Engineer: An exposed phenylalanine sits in a loop of our target, the SCP2 domain-containing protein from Nitrososphaera, at a site rich in lysines. The starting design is a 71-residue minibinder.

Target sequence: MSNQNIFQAFEEAKKASGKFLKLAPGERRTLQFNVNRIEIADSEFEGKKTGGKSIHFTVIDPKEPQAEKVLSMGVKKADAIMALLKAGKNLLDIQKIGSGKDSQFIAIPL

Starting binder sequence: SREEEKARRILEAFENHSAEEIIDFLVKLAKEKGDEELARRLKRRLRRTLRGVSEEEAVRIVAEALREIEQ

Backbone model:
């Protein structure tokens, strides 16, 4: 058995976890959205499709412009963000209200 | 418990999703076990009980659903 797979998997997991933007409850972030890099995909749990859809936004915090991050949510929580992006507002002040299943994302154009 | 640990992982994975999405996933699991009666019962119960509760209560509710699915 080769141990190369476990070490590669560890590095990929570290890289992937650093790629996603996690907002804490109440946290506000100014984010630049890249409207040309939005992905809608089947939601998964432990490799199993859940039956739901997720939307993955590629974003940059202007204070860290070299670090593209992915802000992910269920598509049903993305209506306000999508409306602003459709209106051409790509620099948004995003605030997470609450946590878990009852959380919401508030979006204000800048 | 094992079901509580799995429930926490599910709730974490659905962190930025709605309660309805969690319910639909649990209903899907029951249907995959071939238990359509359980699926209908879970859908009705979880729509009533899962929304607006604390995360610790949500863990208990989801864990109980998982126990029923695993029977």
């Amino acid at each position: 058995m080769s141990n190369q797979n476990i070490f590669q998997a560890f590095e990929e997991a570290k890289k992937a976890s650093g790629k996603f933007l996690k907002l804490a409850p109440g946290e506000r972030r100014t984010l630049q959205f890249n409207v040309n890099r939005i992905e809608i995909a089947d939601s998964e749990f432990e490799g199993k499709k859940t039956g739901g859809k997720s939307i993955h936004f590629t974003v940059i915090d202007p204070k860290e412009p070299q670090a593209e991050k992915v802000l992910s949510m269920g598509v049903k929580k993305a209506d306000a963000i999508m409306a602003l992006l459709k209106a051409g507002k790509n620099l948004l002040d995003i605030q997470k209200i609450g946590s878990g299943k009852d959380s919401q994302f508030i979006a204000i154009p800048l | 418990s094992r079901e509580e640990e799995k429930a926490r992982r599910i709730l974490e994975a659905f962190e930025n999703h709605s309660a309805e999405e969690i319910i639909d996933f649990l209903v899907k699991l029951a249907k995959e076990k071939g238990d359509e009666e359980l699926a209908r019962r879970l859908k009705r119960r979880l729509r009533r009980t899962l929304r607006g509760v604390s995360e610790e209560e949500a863990v208990r509710i989801v864990a109980e659903a998982l126990r029923e699915i695993e029977q």

Analyst: All structures and binding effects here are computed from a model of the interface, not measured. Each round mutates the running best binder and is compared with it.

Engineer: Does H17E favour binding or disfavour it?

Analyst: It is predicted to disfavour it strongly. The binder's H17, in a loop, rests against target G74, and its backbone hydrogen-bonds to target K77. With glutamate there is no reliable model of the complex, so the contacts cannot tell us why. The starting design stays.

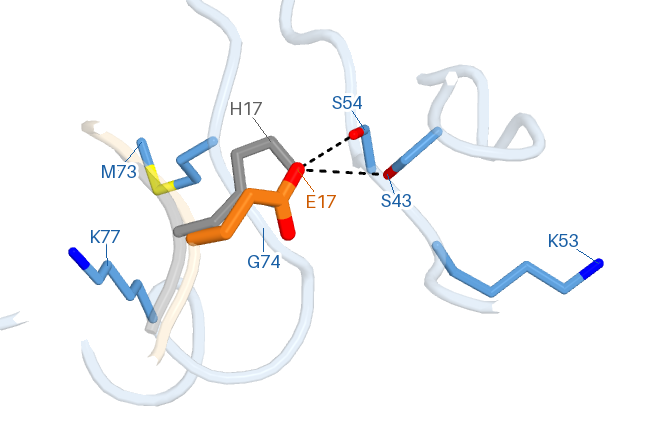
H17E is shown near target S54, G74 and K77, with the old side chain gray, the new one orange and the target's residues blue. Only one of the repeated predictions is pictured each time, with dashes for its possible hydrogen bonds; the discussion ignores those that don't recur across predictions.

Engineer: Predict the effect of F25S on complex formation.

Analyst: Complex formation is predicted to be heavily disfavoured. F25, in the binder's second helix, lies against target F45, K48 and T50. The serine variant cannot be placed on the target with confidence, probably because a small polar group cannot replace the ring's broad nonpolar surface.

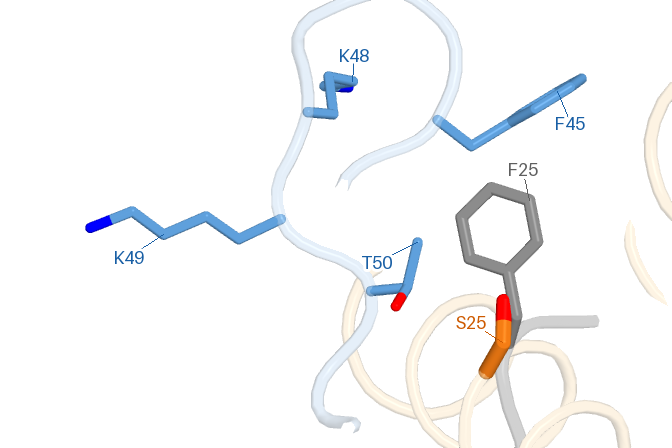
F25S is shown with target F45, K48, K49 and T50.

Engineer: Does the E21D variant bind less or more avidly than the running best?

Analyst: More avidly, by prediction. E21, in the binder's second helix, only grazes target K53 and G74, whereas aspartate forms a salt bridge with target K76. The charge is unchanged, so the shorter side chain seems to position it better. E21D is carried forward.

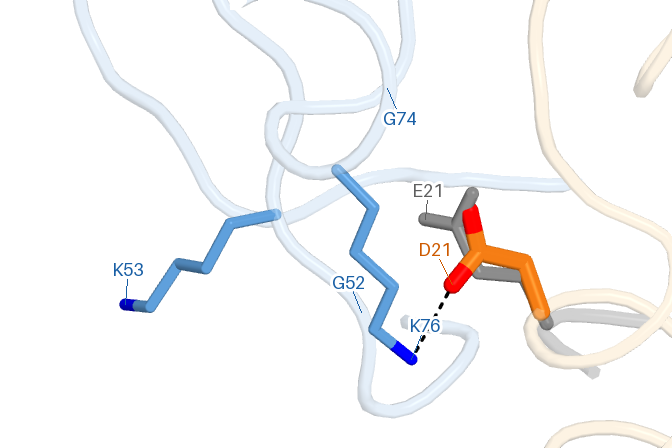
E21D is shown with target K53, G74 and K76.

Engineer: Is binding favoured or disfavoured by R9E?

Analyst: Strongly disfavoured, in the model. R9, in the binder's first helix, lies against target F45 and pairs with target E46. Glutamate puts a negative charge beside that acid, which likely repels it. Binder K6 picks up both contacts, apparently without compensating, and binder F25 and L29 lose touch with target K48.

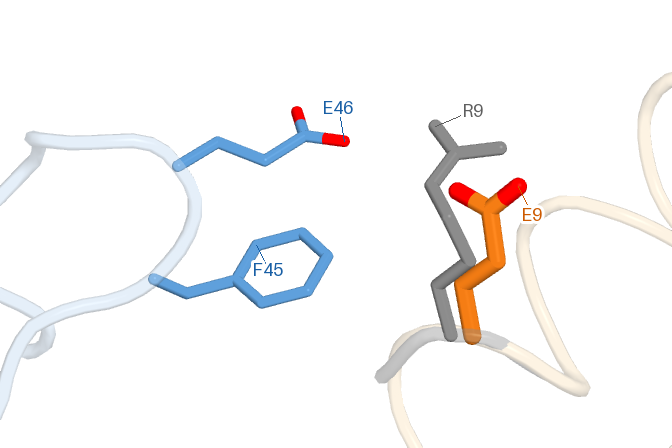
R9E is shown with target F45 and E46.

Engineer: Predict what L50P and R51D together do to complex formation.

Analyst: It is predicted to be disfavoured. The binder's loop residue L50 leans on target K101 and hydrogen-bonds to it through the backbone, while proline hardly reaches it. Binder R51 only brushes target K101 and D102, and aspartate brings like charge close to D102. Binder V53 also loses its backbone bond to K101. Either mutation could be responsible, and neither is kept.

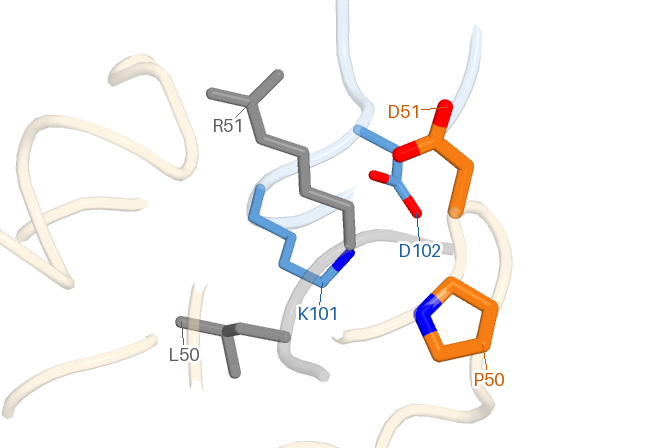
L50P and R51D are shown with target K101 and D102.

Engineer: With R9Y and I10W, is binding less or more avid?

Analyst: It is predicted to be far less avid. Both original residues in the binder's first helix touch target F45, and R9 also bridges to target E46. The variant has no dependable bound arrangement. Lost charge or added bulk might explain that, but this round cannot separate them.

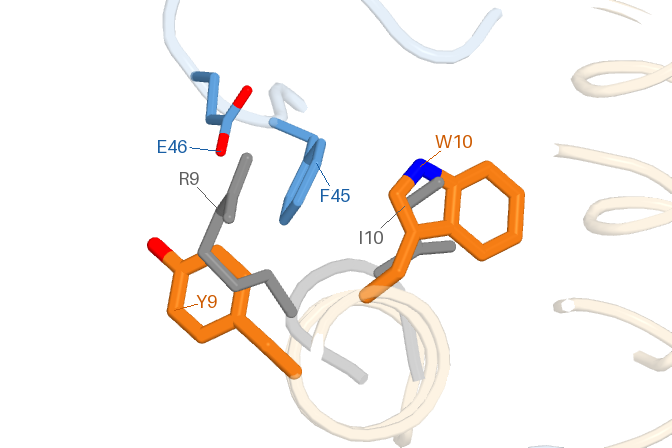
R9Y and I10W are shown with target F45 and E46.

Engineer: Does N16D with V53N favour binding or disfavour it?

Analyst: The pair is predicted to favour it. At binder loop position 16, aspartate keeps asparagine's packing against target M73 and F105 and its backbone bond with G74. The hydrogen bond to target K96 becomes a salt bridge, and a bond to target S72 gives way to bonds with G100 and S103.

In the binder's other contacting loop, N53 hydrogen-bonds to target K101 in place of valine's backbone bond, while binder L50 loses its own bond to K101. The new charge pair is a plausible source of the gain, though this round isolates neither mutation. Both are carried forward.

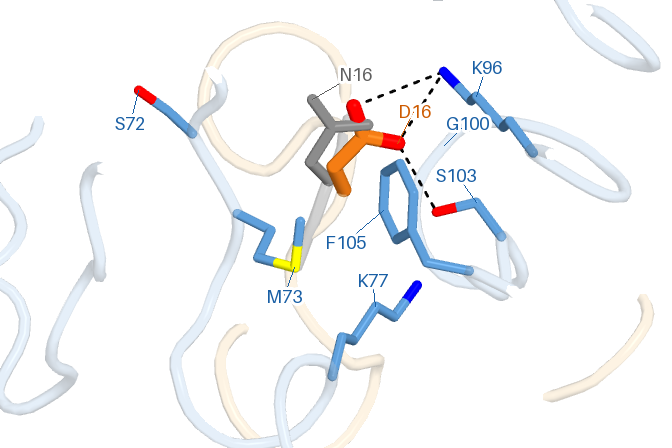
N16D is shown with target M73, K96, G100, S103 and F105.

Engineer: What is the prediction for complex formation with F25V?

Analyst: It is expected to be strongly disfavoured. Valine keeps the contact with target T50 but loses F45 and K48. Binder F14 and H17 gain packing, but salt bridges from binder D24 and E32 to target K76 and K48 disappear. Taken with serine, this suggests the position needs a large side chain, and being nonpolar is not enough.

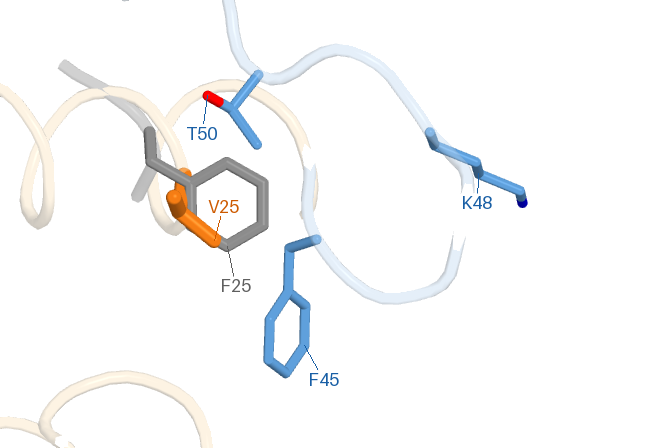
F25V is shown with target F45, K48 and T50.

Engineer: Does K6A make the binder hold on less or more avidly?

Analyst: Much less avidly, as modelled. K6, in the binder's first helix, only skims target F45, and alanine makes no lasting contact. Elsewhere, binder N53 loses its hydrogen bond to target K101 while binder L50 regains one. These small shifts do not explain so large a drop.

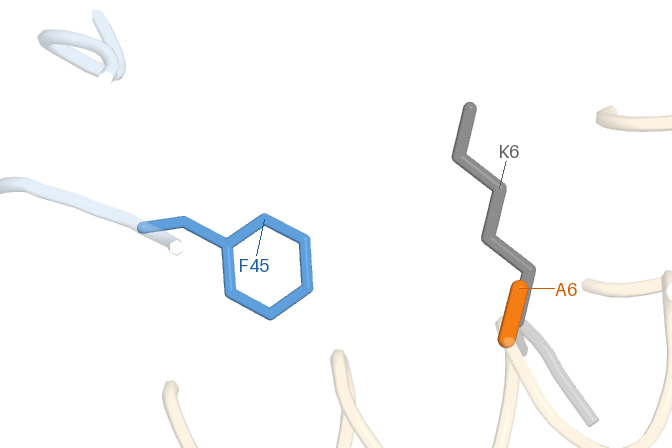
K6A is shown with target F45.

Engineer: Does D16M work for binding or against it?

Analyst: Strongly against it, according to the prediction. Methionine preserves the packing with target M73 and F105 and the backbone bond with G74. It gives up the salt bridge to target K96 and the bonds to G100 and S103, which suggests that nonpolar contact alone does not satisfy this spot.

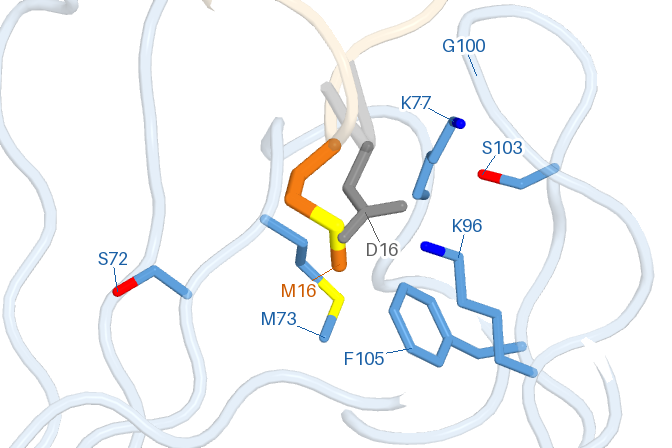
D16M is shown with target M73, K96, S103 and F105.

Engineer: Predict how D16E affects complex formation.

Analyst: It is predicted to be disfavoured. Glutamate retains the contacts with target K96, M73 and G74 but loses those with F105, G100 and S103, although binder E15 gains a salt bridge to target K22. Keeping the charge may be why it suffers less than methionine, while the extra methylene probably spoils the fit. D16 stays.

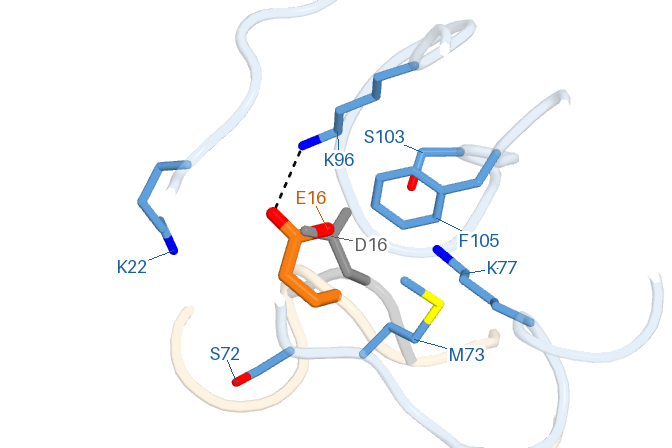
D16E is shown with target K22, M73, K96, S103 and F105.

Engineer: Is the E15K variant a less or more avid binder than the running best?

Analyst: Less avid, by prediction. The binder's loop residue E15 forms a salt bridge with target K96 and a hydrogen bond to the backbone of G100. Lysine loses both and scarcely meets G100. A positive charge probably suits this lysine-rich patch poorly.

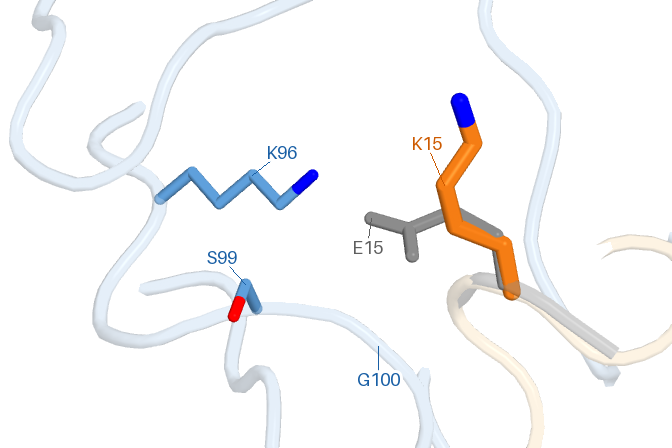
E15K is shown with target K96, S99 and G100.

Engineer: Do D21Q and N53S together favour or disfavour binding?

Analyst: They are computed to disfavour it sharply. Binder Q21 trades the salt bridge with target K76 for a hydrogen bond to the backbone of target K53, and binder D24 loses its bridge to K76 too. Binder S53 still hydrogen-bonds to target K101 and adds a backbone bond. Lost charge pairing is a plausible cause, but the two mutations are not separated. Neither is kept.

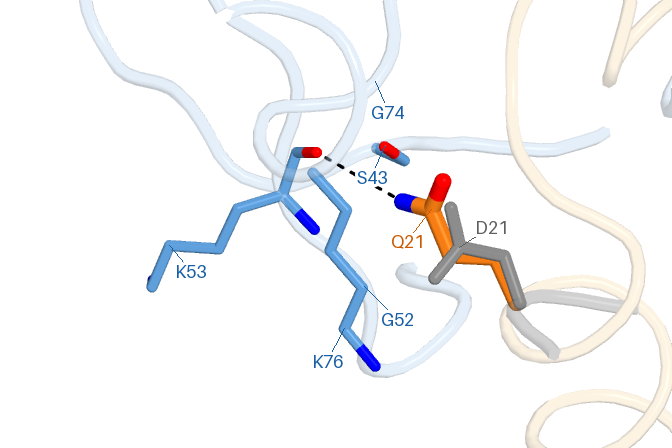
D21Q is shown with target K53, G74 and K76.

Engineer: Predict the outcome of I10H for the complex.

Analyst: Its formation is predicted to be greatly disfavoured. Binder I10 sits against target F45, and with histidine no trustworthy placement emerges. The target's ring may prefer an aliphatic partner here, which would also fit the round that includes tryptophan.

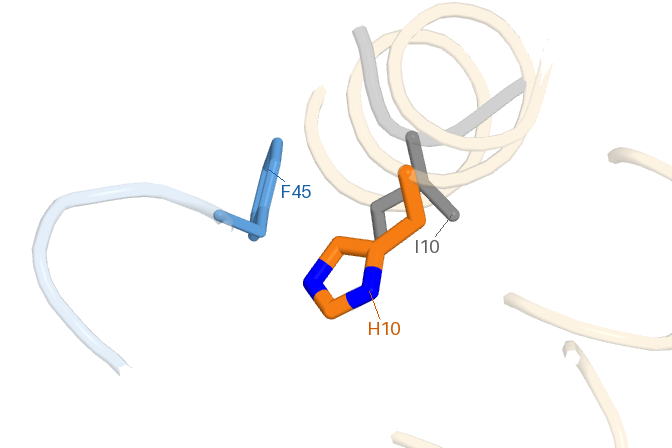
I10H is shown with target F45.

Engineer: Does the S18D variant bind less or more avidly?

Analyst: More avidly, in the prediction. The binder's loop residue S18 has only glancing contact with target K76, K77 and K101, while aspartate settles against K76. Binder E15 gains a salt bridge to target K22, though binder H17 loses its bond to target K77 and binder F25 its contact with target K48. D18 shows no salt bridge itself, but its charge may complement the nearby lysines. S18D is carried forward.

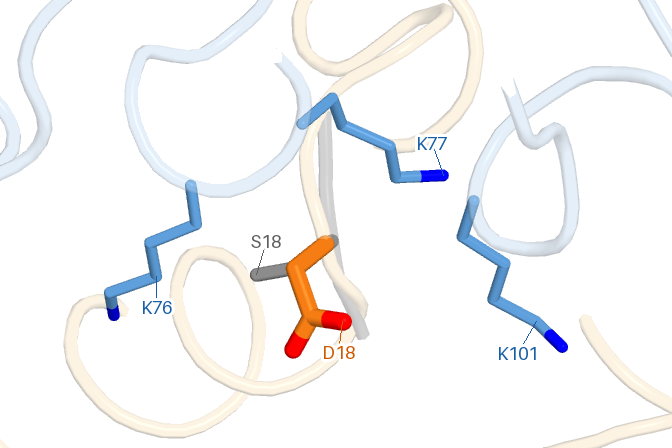
S18D is shown with target K76, K77 and K101.

Engineer: Does A13I with A19P favour binding or disfavour it?

Analyst: Neither, it seems from the prediction. In the binder's first helix, isoleucine touches target F45 as alanine does, and in the second, proline keeps the contact with target K101. Binder K6 gains a salt bridge to target E46, and binder H17 gains contacts with target G52 and K77, without evident benefit. The running best stays.

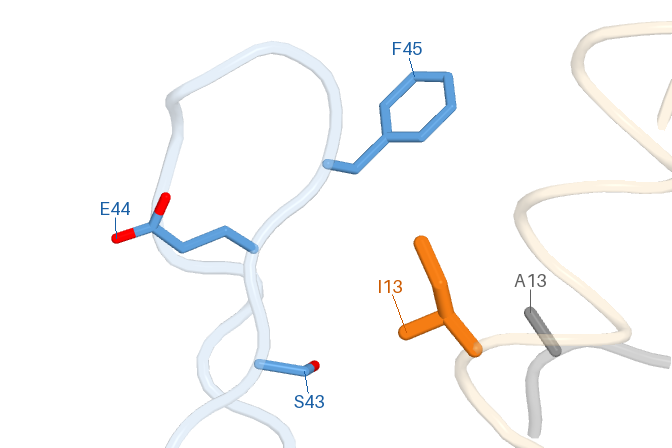
A13I is shown with target S43, E44 and F45.

Engineer: Which design is best overall?

Analyst: The one carrying N16D, S18D, E21D and V53N. It is predicted to bind far better than the start, and its interface is modelled with confidence.

Final binder sequence: SREEEKARRILEAFEDHDAEDIIDFLVKLAKEKGDEELARRLKRRLRRTLRGNSEEEAVRIVAEALREIEQ

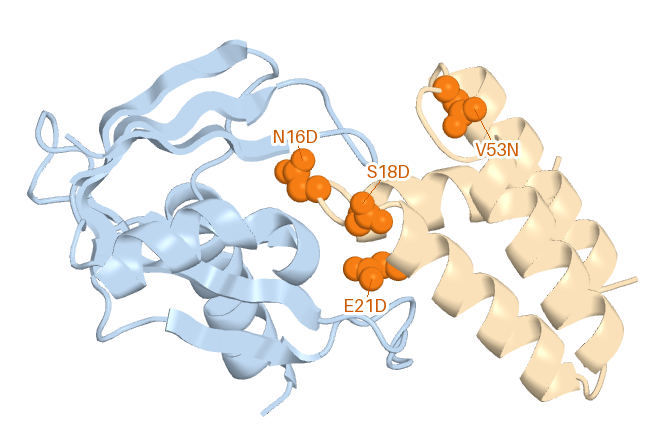
The whole final complex is shown with the target pale blue, the binder pale orange and the side chains that differ from the start as orange spheres.

Engineer: What does this target want from a binder?

Analyst: The predictions favour well-placed acids facing its lysines: binder E15 toward target K22 and K96, and binder D18, D21 and D24 around target K76. Binder D16 pairs with target K96 while fitting against M73 and F105. Length matters, since aspartate does better than glutamate at both 16 and 21. Binder L50 and N53 add packing and hydrogen bonds at target K101.

Around target F45, they favour a large aromatic at binder position 25, an aliphatic residue at 10, and arginine at 9 to pair with target E46. They also favour keeping binder K6 and H17, for reasons the contacts leave unclear.

They argue against shrinking binder F25, reversing the charge at 15 or removing it at 16. Nor do they reward acids everywhere: glutamate fares badly at binder positions 9 and 17, and an acid near target D102 is suspect.